A binder for this site on the DUF2188 domain-containing protein from Halorhodospira faces two kinds of chemistry side by side. A strand offers backbone groups for hydrogen bonding, while the neighbouring helix displays aromatic rings and a positively charged arginine. The binder here is an antibody Fv.

Target sequence: MTPQPHKPRLRTTYRLIIEERDNGWEVVFYDEQGRVQHIGNSHSEIAALRSAYFIARYYHYEHDVLMRTRHGDKQLDIETLMQNRRPS

Starting design: VH: QITLKESGPTLVKPTQTLTLTCTFSGFLHLLPREDESWIRQPPGKALEWLALIEWNDDKYNNPSLKSRLTVTKDTSKNQVVLTMTNMDPVDTATYYCARSFFTHLLAYWGQGTLVTVSS VL: DIQMTQSPSSLSTSVGDRVTITCRASQGIGYSTAWYQQKPGKAPKLLIYEEDFRLSGVASRFSGSGSGTDFTFTISSLQPEDVATYFCQQYYRPPVTFGQGTKLEIK

Here is the predicted structure of the unmutated complex.
């Protein structure tokens, strides 16, 4: 596994976008043609990540996820991020 | 624009076999896992899941009805067919087809069709 | 099979009130709970899944919470258009099962 650069280049399109909103976190899922397929909201960042990972893993888009916060955009390695499971 | 439509008879006599067809359009054709379910609801009563056919043709029938139910899929026609044998007046219900875009979550429903079973 | 036990079976309350509906799974199902709204003569409409993930077009007064076996659906301030029957569902494993429903009415 190669180290991630300090500020990796962003792509112009992503299948899943997790966006910070004033009162929650929006998750948007796009189809292959760039149309919105699915939109929902979670109350917290961790819940939004959980829901996005659920969708991404089902469709095998774990490497096609962008997080958009008030501090900017970041491509996520959501598979690696979410592989840190809670202890039993 | 995802659309599902149930078609088939609205009146069936006891002991007859019911055949319902669900026709779907507008689904994202490149998604790897889309499943189809049949659900019924007797008037004024709870939803009852009947059957599921997965994208890989695995099938699951409600255990309480499994000997009566057959589900098949015709991908060339975008159709899923439910067959239910030995209909009885207690089977009177609105029958829905629904499509899950993953994991049996019923995101898209047809309008439903009322099937009445009576002499 | 996983049973979903929903309560109450009916509820009559006032516009503006907080509404709480609960669902208990007969075994742990993680976050695999969905909530549906069904108005008379219509198909159920999916509102929330994966605990609290609310679909676009669903009003922010609707929320969900819980994990494991105990799940709660809340309407923070009841509106007249919220009169409906509400159902929980598990999608953890087949056979898919629903709660028996909660009929919500306005006094």
């Amino acid at each position: 596994m190669t180290p991630q650069p300090h500020k990796p280049r962003l792509r112009t399109t992503y299948r899943l976008i997790i966006e910070e909103r004033d009162n929650g976190w929006e998750v948007v899922f796009y189809d292959e043609q760039g149309r919105v397929q699915h939109i929902g909201n979670s109350h917290s960042e961790i819940a939004a990540l959980r829901s996005a990972y659920f969708i991404a893993r089902y469709y095998h888009y774990e490497h096609d996820v962008l997080m958009r916060t008030r501090h900017g955009d970041k491509q996520l390695d959501i598979e690696t991020l979410m592989q840190n499971r809670r202890p039993s | 624009q995802i659309t599902l439509k149930e078609s088939g008879p609205t009146l069936v006599k006891p002991t007859q076999t019911l055949t319902l067809t669900c026709t779907f359009s507008g689904f994202l054709h490149l998604l790897p896992r889309e499943d189809e379910s049949w659900i019924r609801q007797p008037p004024g009563k709870a939803l009852e899941w009947l059957a599921l056919i997965e994208w890989n043709d695995d099938k699951y029938n409600n255990p309480s009805l499994k000997s009566r139910l057959t589900v098949t899929k015709d991908t060339s026609k975008n159709q899923v067919v439910l067959t239910m044998t030995n209909m009885d007046p207690v089977d009177t219900a609105t029958y829905y087809c629904a499509r899950s875009f993953f994991t049996h979550l019923l995101a898209y429903w047809g309008q439903g069709t009322l099937v009445t079973v009576s002499s | 099979d996983i049973q979903m036990t929903q309560s109450p079976s009916s509820l009559s309350t006032s516009v503006g009130d907080r509404v709480t509906i609960t669902c208990r799974a007969s075994q742990g199902i993680g976050y695999s709970t969905a909530w549906y709204q069904q108005k008379p003569g219509k198909a159920p409409k999916l509102l929330i899944y994966e605990e609290d993930f609310r679909l676009s077009g669903v009003a922010s007064r609707f929320s969900g919470s819980g994990s494991g076996t105990d799940f709660t659906f809340t309407i923070s301030s009841l509106q007249p258009e919220d009169v409906a029957t509400y159902f929980c569902q598990q999608y953890y494993r087949p056979p898919v099962t629903f709660g028996q429903g909660t009929k919500l009415e306005i006094k």

The structures and binding effects described are model predictions, and experiments might show something different. Numbering is sequential along each chain. Antibody residues are marked heavy or light, and all others belong to the target. Each variant is made from and compared with the baseline, the best design so far.

What happens with light Tyr49Asn/Asp52Arg? Light Tyr49, in the framework, hydrogen-bonds to target His38. Light Asp52, in CDR-L2, hydrogen-bonds to His43 and forms a salt bridge with Arg50.

Prediction: Predicted binding is much weaker, and the baseline stays. No reliable pose emerges. An arginine near target Arg50 could be repelled, but the effects of the two changes cannot be separated.

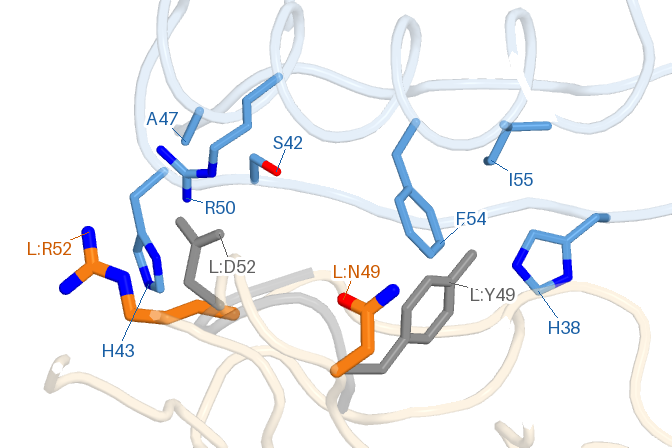
Light Tyr49Asn/Asp52Arg is overlaid on the baseline pose, with old side chains gray, new ones orange and target residues, including His38, His43 and Arg50, blue. Only one of the repeated predictions is pictured each time, with dashes for its possible hydrogen bonds; some don't hold up in repeat predictions, and the text doesn't count them.

How does light Leu55His fare? This CDR-L2 leucine only grazes target His38, Ile39 and Gly40.

Prediction: Predicted affinity rises sharply, and the variant becomes the baseline. The histidine merely brushes Ile39. Nearby, light Asp52 gains a backbone hydrogen bond to Ser42, and light Arg54 gains contact with Asn41 and a hydrogen bond to His43. Light Tyr49 loses His38, and light Asp52 loses its salt bridge. The loop may settle better along the strand, though the histidine's own contacts do not explain the gain.

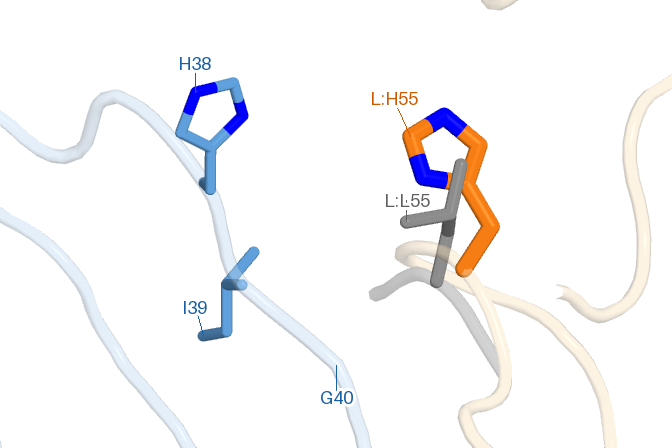
Light Leu55His is shown beside target His38, Ile39 and Gly40.

What does light Arg54Thr do? The CDR-L2 arginine pairs backbone to backbone with target Asn41, lies against Asn41 and His43, and hydrogen-bonds to His43.

Prediction: The variant comes out far behind in the prediction. The backbone bond survives and heavy Thr103 gains contact with Phe54, but the arginine's other contacts vanish. Threonine is probably too short to reach His43.

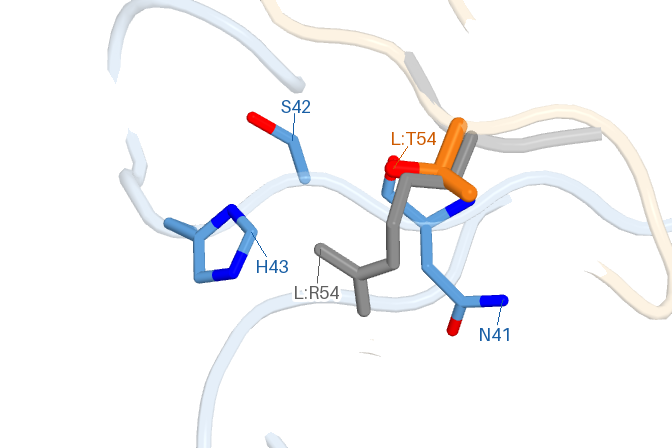
Light Arg54Thr appears with target Asn41, Ser42 and His43.

What follows from heavy His29Gln/light Phe53His? Heavy His29, in CDR-H1, has no lasting target contact. Light Phe53, in CDR-L2, nestles against Val27, Ile39, Gly40, Asn41 and Ser51.

Prediction: This is expected to be a much weaker binder, and it cannot be placed with confidence. The light change is the likelier cause, given the phenylalanine's contacts, but this pair alone cannot show that.

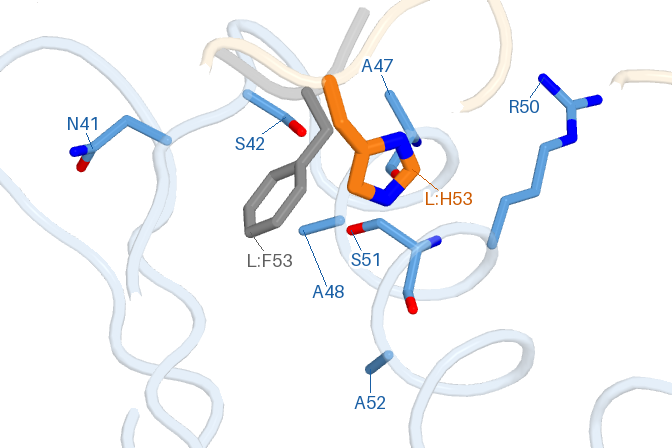
Light Phe53His is overlaid on the baseline pose near target Asn41, Ala47 and Ser51.

Where does heavy Leu30Val/light Asp52Asn stand? Heavy Leu30, in CDR-H1, skims target Asp31, Val36 and Gln37. Light Asp52 hydrogen-bonds to Ser42 and His43.

Prediction: Predicted affinity falls steeply. The antibody takes a different pose, with the valine making no steady contact and the asparagine just reaching Gly40 and Asn41. Aspartate's charge may matter beside His43, although the heavy change could contribute.

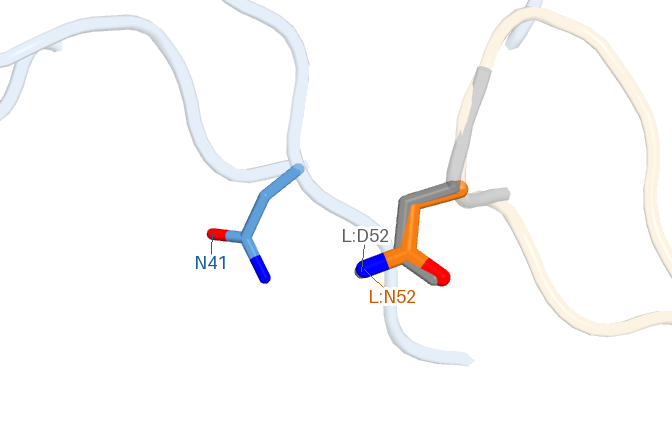
Light Asp52Asn is shown near target Asn41, with the baseline laid onto the new pose.

What is the effect of heavy Arg33Pro? This CDR-H1 arginine rests against target Tyr59 on the helix.

Prediction: Predicted binding is far weaker, with no dependable pose. Proline lacks arginine's reach and restricts the backbone, so it may both remove the contact and distort the loop.

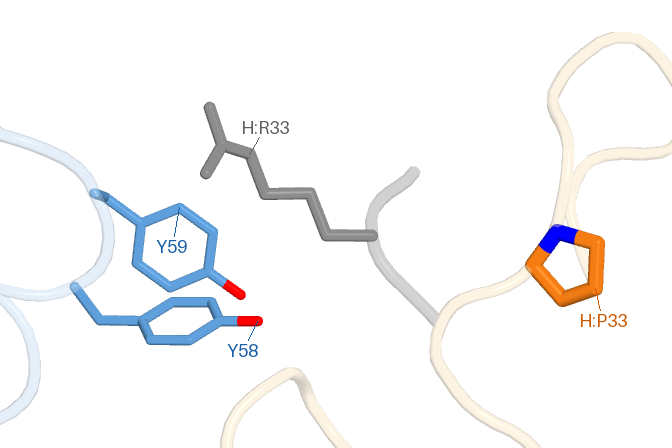
Heavy Arg33Pro is overlaid on the baseline pose beside target Tyr58 and Tyr59.

How does heavy Arg33His/light Tyr91Val compare? The arginine contacts target Tyr59, while light Tyr91, in CDR-L3, lies against Phe54.

Prediction: The pair finishes far behind in the prediction, and its placement is uncertain. Both replacements are shorter and may fail to reach the helix's aromatic rings, but neither can be singled out.

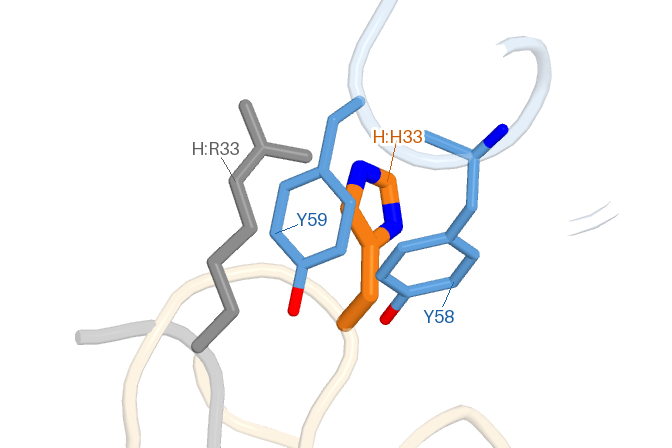
Heavy Arg33His is overlaid on the baseline pose beside target Tyr58 and Tyr59.

What does light Phe53His do alone? The phenylalanine spans target Val27, the Ile39 to Asn41 stretch and helical Ser51.

Prediction: Predicted affinity drops sharply, and no reliable pose is found. This change is therefore damaging even without heavy His29Gln. A smaller, more polar ring probably fills the space between strand and helix poorly.

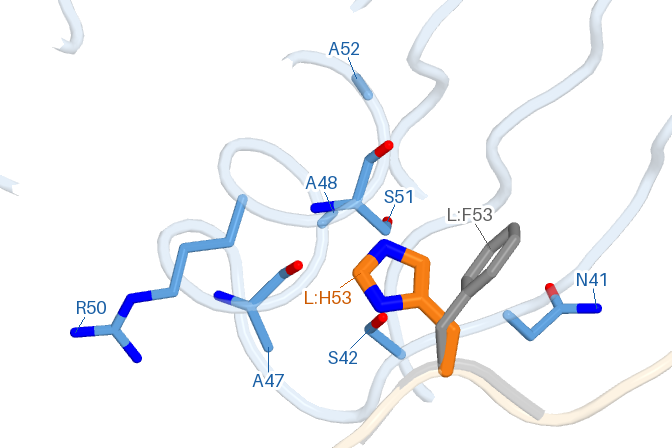
Light Phe53His is laid onto the baseline pose among target Asn41, Ser42, Ala47 and Ser51.

What comes of heavy Leu30Tyr/Arg33Leu? In CDR-H1, the leucine lightly touches target Asp31, Val36 and Gln37, and the arginine leans on Tyr59.

Prediction: The variant is expected to be a far weaker binder. The pose shifts, the tyrosine finds no steady partner, and the new leucine meets Arg57. Heavy Phe101 gains Tyr58 and light Tyr49 bonds to His38, but heavy Phe102 loses Ile55 and Tyr58, and light Glu51 loses its salt bridge to Arg50. Those losses plausibly outweigh the gains.

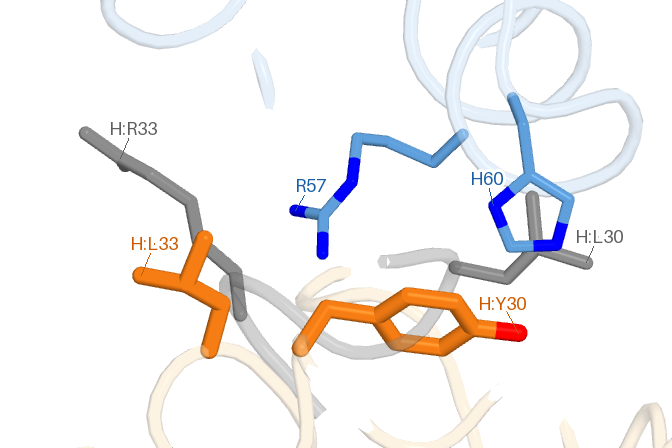
Heavy Leu30Tyr/Arg33Leu is shown near target Arg57 and His60, with the baseline laid onto the new pose.

How does light Glu50Arg affect binding? This CDR-L2 glutamate sits against target Ser51 and Phe54.

Prediction: Predicted binding is weaker. Arginine keeps both contacts, and heavy Leu31 gains one with Gln37, so the contacts do not explain the decline. Placing a positive charge near target Arg50 is a possible cause.

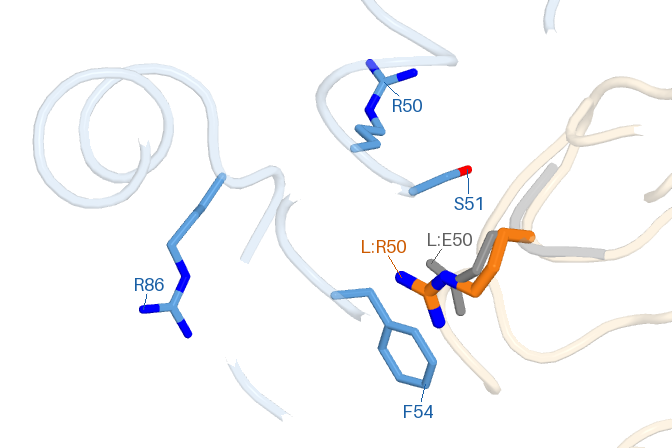
Light Glu50Arg appears with target Arg50, Ser51, Phe54 and Arg86.

What happens with light Glu51Phe? This CDR-L2 glutamate forms a salt bridge with target Arg50.

Prediction: Predicted affinity falls a long way. The pose is different, and the phenylalanine has no lasting target contact. Losing the charge pair probably removes an anchor that helps position the loop.

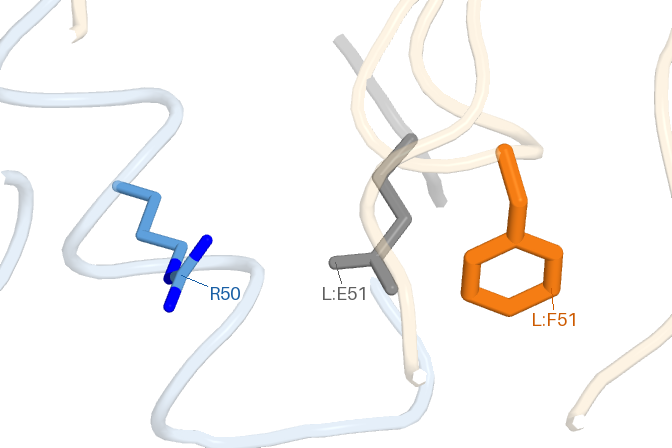
Light Glu51Phe is shown with target Arg50.

How does light Phe53Trp fare? The existing ring fits against target Val27, Ile39, Gly40, Asn41 and Ser51.

Prediction: It comes out far behind in the prediction, without a trustworthy pose. Tryptophan may be too bulky. Together with the histidine result, this suggests that an aromatic ring must also have the appropriate size and polarity here.

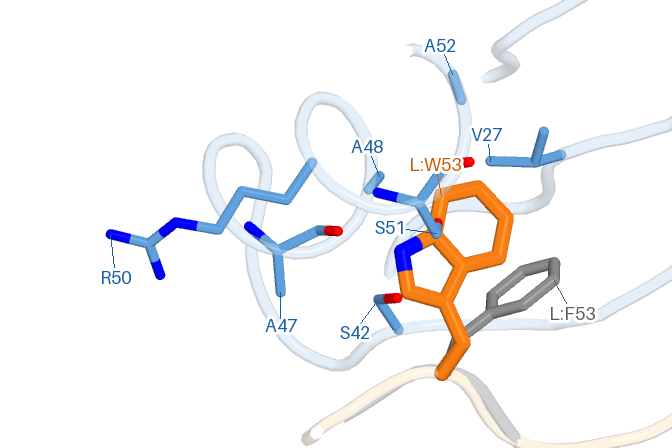
Light Phe53Trp is overlaid on the baseline pose near target Val27, Ala47 and Ser51.

What does heavy Asp58Gly/light Arg54Leu do? Heavy Asp58, in CDR-H2, has no steady target partner. Light Arg54 touches and hydrogen-bonds to both Asn41 and His43.

Prediction: Predicted binding is stronger, and both changes enter the baseline. Leucine keeps the backbone bond to Asn41 and rests against His43, while glycine makes no steady contact. Light Tyr49 gains a hydrogen bond to His38 and contact with Phe54, and light Phe53 reaches His38. Leucine's contact with His43, which threonine lacks, may matter more than a positive charge, though the heavy change could also account for the gain.

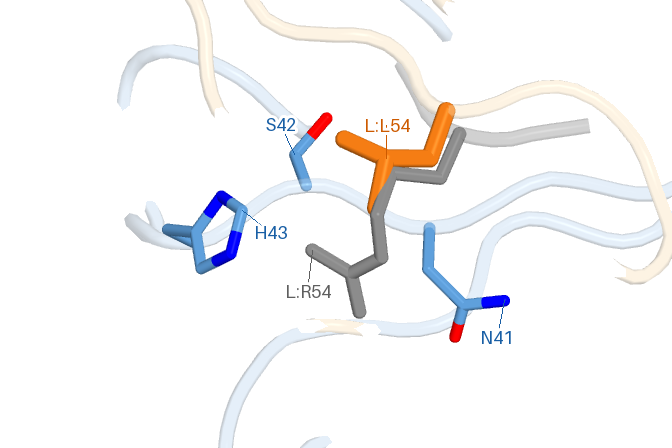
Light Arg54Leu appears with target Asn41, Ser42 and His43.

What is the effect of heavy Ser100Trp? This CDR-H3 serine makes only glancing contact with target Tyr58.

Prediction: Predicted affinity is about the same, and the baseline keeps serine. Tryptophan finds no steady contact, and light Phe53 loses His38. The added bulk seems to be tolerated without extending the interface.

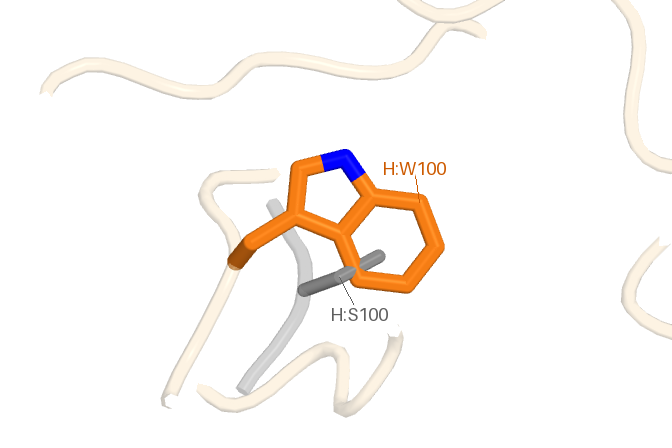
Heavy Ser100Trp is shown with no target residue close enough to draw.

Where does light Tyr31Asp/Phe53Asn stand? Light Tyr31, in CDR-L1, lies against target Arg50. Light Phe53 now contacts Val27, His38, Gly40, Asn41, Ser51 and Ile55.

Prediction: A much weaker binder is expected, and its pose is unresolved. Small, polar asparagine probably cannot fill the phenylalanine's place, but losing the tyrosine may hurt too.

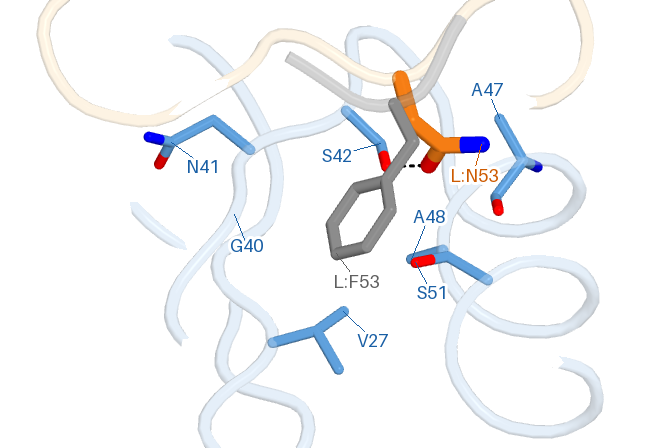
Light Phe53Asn is shown among target Val27, Gly40, Asn41 and Ser51.

How does heavy Leu105Ile compare? This CDR-H3 leucine has no consistent contact with the target.

Prediction: The variant comes out ahead in the prediction and becomes the baseline. Isoleucine reaches Phe54, although light Tyr49 loses its hydrogen bond to His38 and light Phe53 also loses touch with that residue. Moving the side chain's branch point apparently presents a better nonpolar surface to the target ring.

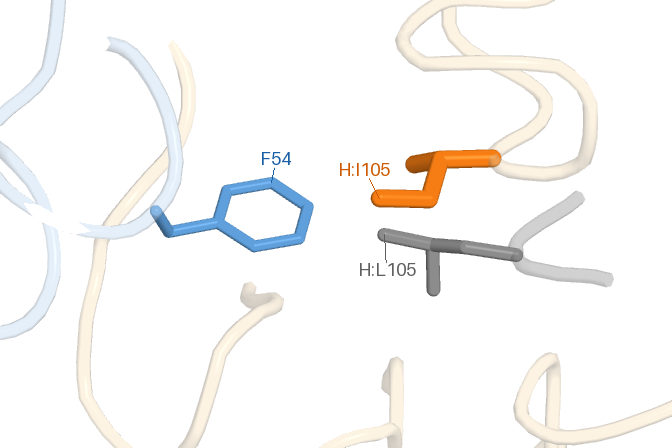
Heavy Leu105Ile appears beside target Phe54.

What follows from light Tyr31Arg? The CDR-L1 tyrosine rests against target Arg50.

Prediction: Predicted binding is far weaker, and no pose is dependable. An aromatic ring can interact favorably with arginine, whereas a second arginine would likely repel it.

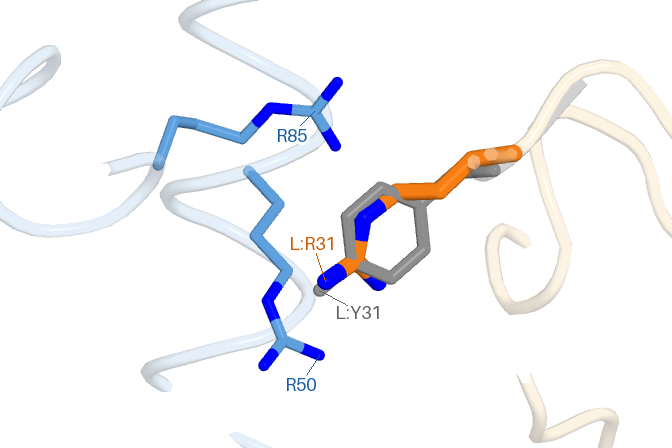
Light Tyr31Arg is shown with target Arg50 and Arg85.

What happens with light Asp52Ser/Tyr91Phe? The aspartate hydrogen-bonds to target Ser42 and His43, while the CDR-L3 tyrosine now only brushes Phe54.

Prediction: Predicted affinity falls greatly, and the variant cannot be placed reliably. Serine may be unable to reproduce aspartate's bonds to His43, but the loss of the tyrosine hydroxyl is not tested separately.

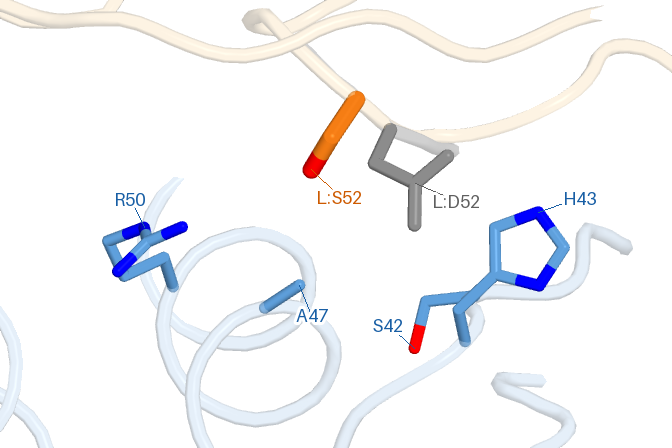
Light Asp52Ser appears with target Ser42, His43, Ala47 and Arg50.

The best design overall carries light Arg54Leu/Leu55His and heavy Asp58Gly/Leu105Ile. It has a confidently modelled interface and is expected to be a much stronger binder than the starting design.

Final design: VH: QITLKESGPTLVKPTQTLTLTCTFSGFLHLLPREDESWIRQPPGKALEWLALIEWNDGKYNNPSLKSRLTVTKDTSKNQVVLTMTNMDPVDTATYYCARSFFTHILAYWGQGTLVTVSS VL: DIQMTQSPSSLSTSVGDRVTITCRASQGIGYSTAWYQQKPGKAPKLLIYEEDFLHSGVASRFSGSGSGTDFTFTISSLQPEDVATYFCQQYYRPPVTFGQGTKLEIK

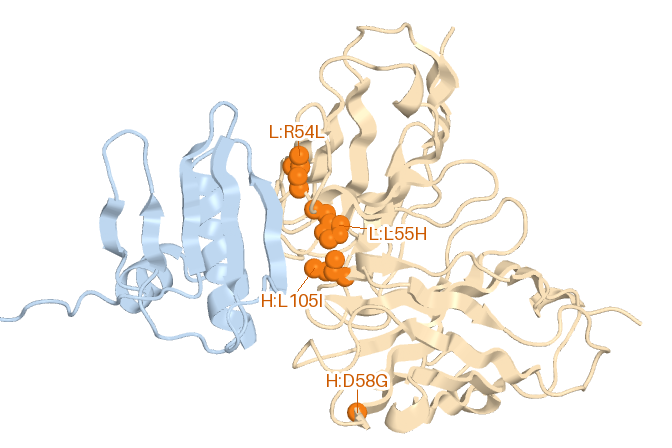
The whole final complex shows the target in pale blue and the binder in pale orange, with side chains that differ from the start as orange spheres.

Against this target, the predictions favor a CDR-L2 that follows the strand while reaching the helix. Light position 53 calls for phenylalanine between target Val27, Gly40, Asn41 and Ser51. Light Glu51 supplies a negative charge for Arg50, and light Tyr31 offers that same arginine an aromatic ring. Light Asp52 hydrogen-bonds to Ser42 and His43, though the evidence for keeping it comes only from paired changes. Light position 54 seems to need a side chain that reaches His43 while its backbone pairs with Asn41. Histidine is favored over leucine at light position 55, perhaps through its effect on the loop.

Along the helix, the predictions favor nonpolar contact, with heavy Ile105 against Phe54 and heavy Phe102, which is never varied, spanning Phe54, Ile55, Tyr58 and Tyr59. They also favor keeping the long side chain of heavy Arg33 beside those tyrosines. They disfavor new positive charges near target Arg50, a larger or more polar replacement for light Phe53, threonine at light position 54 and proline at heavy position 33.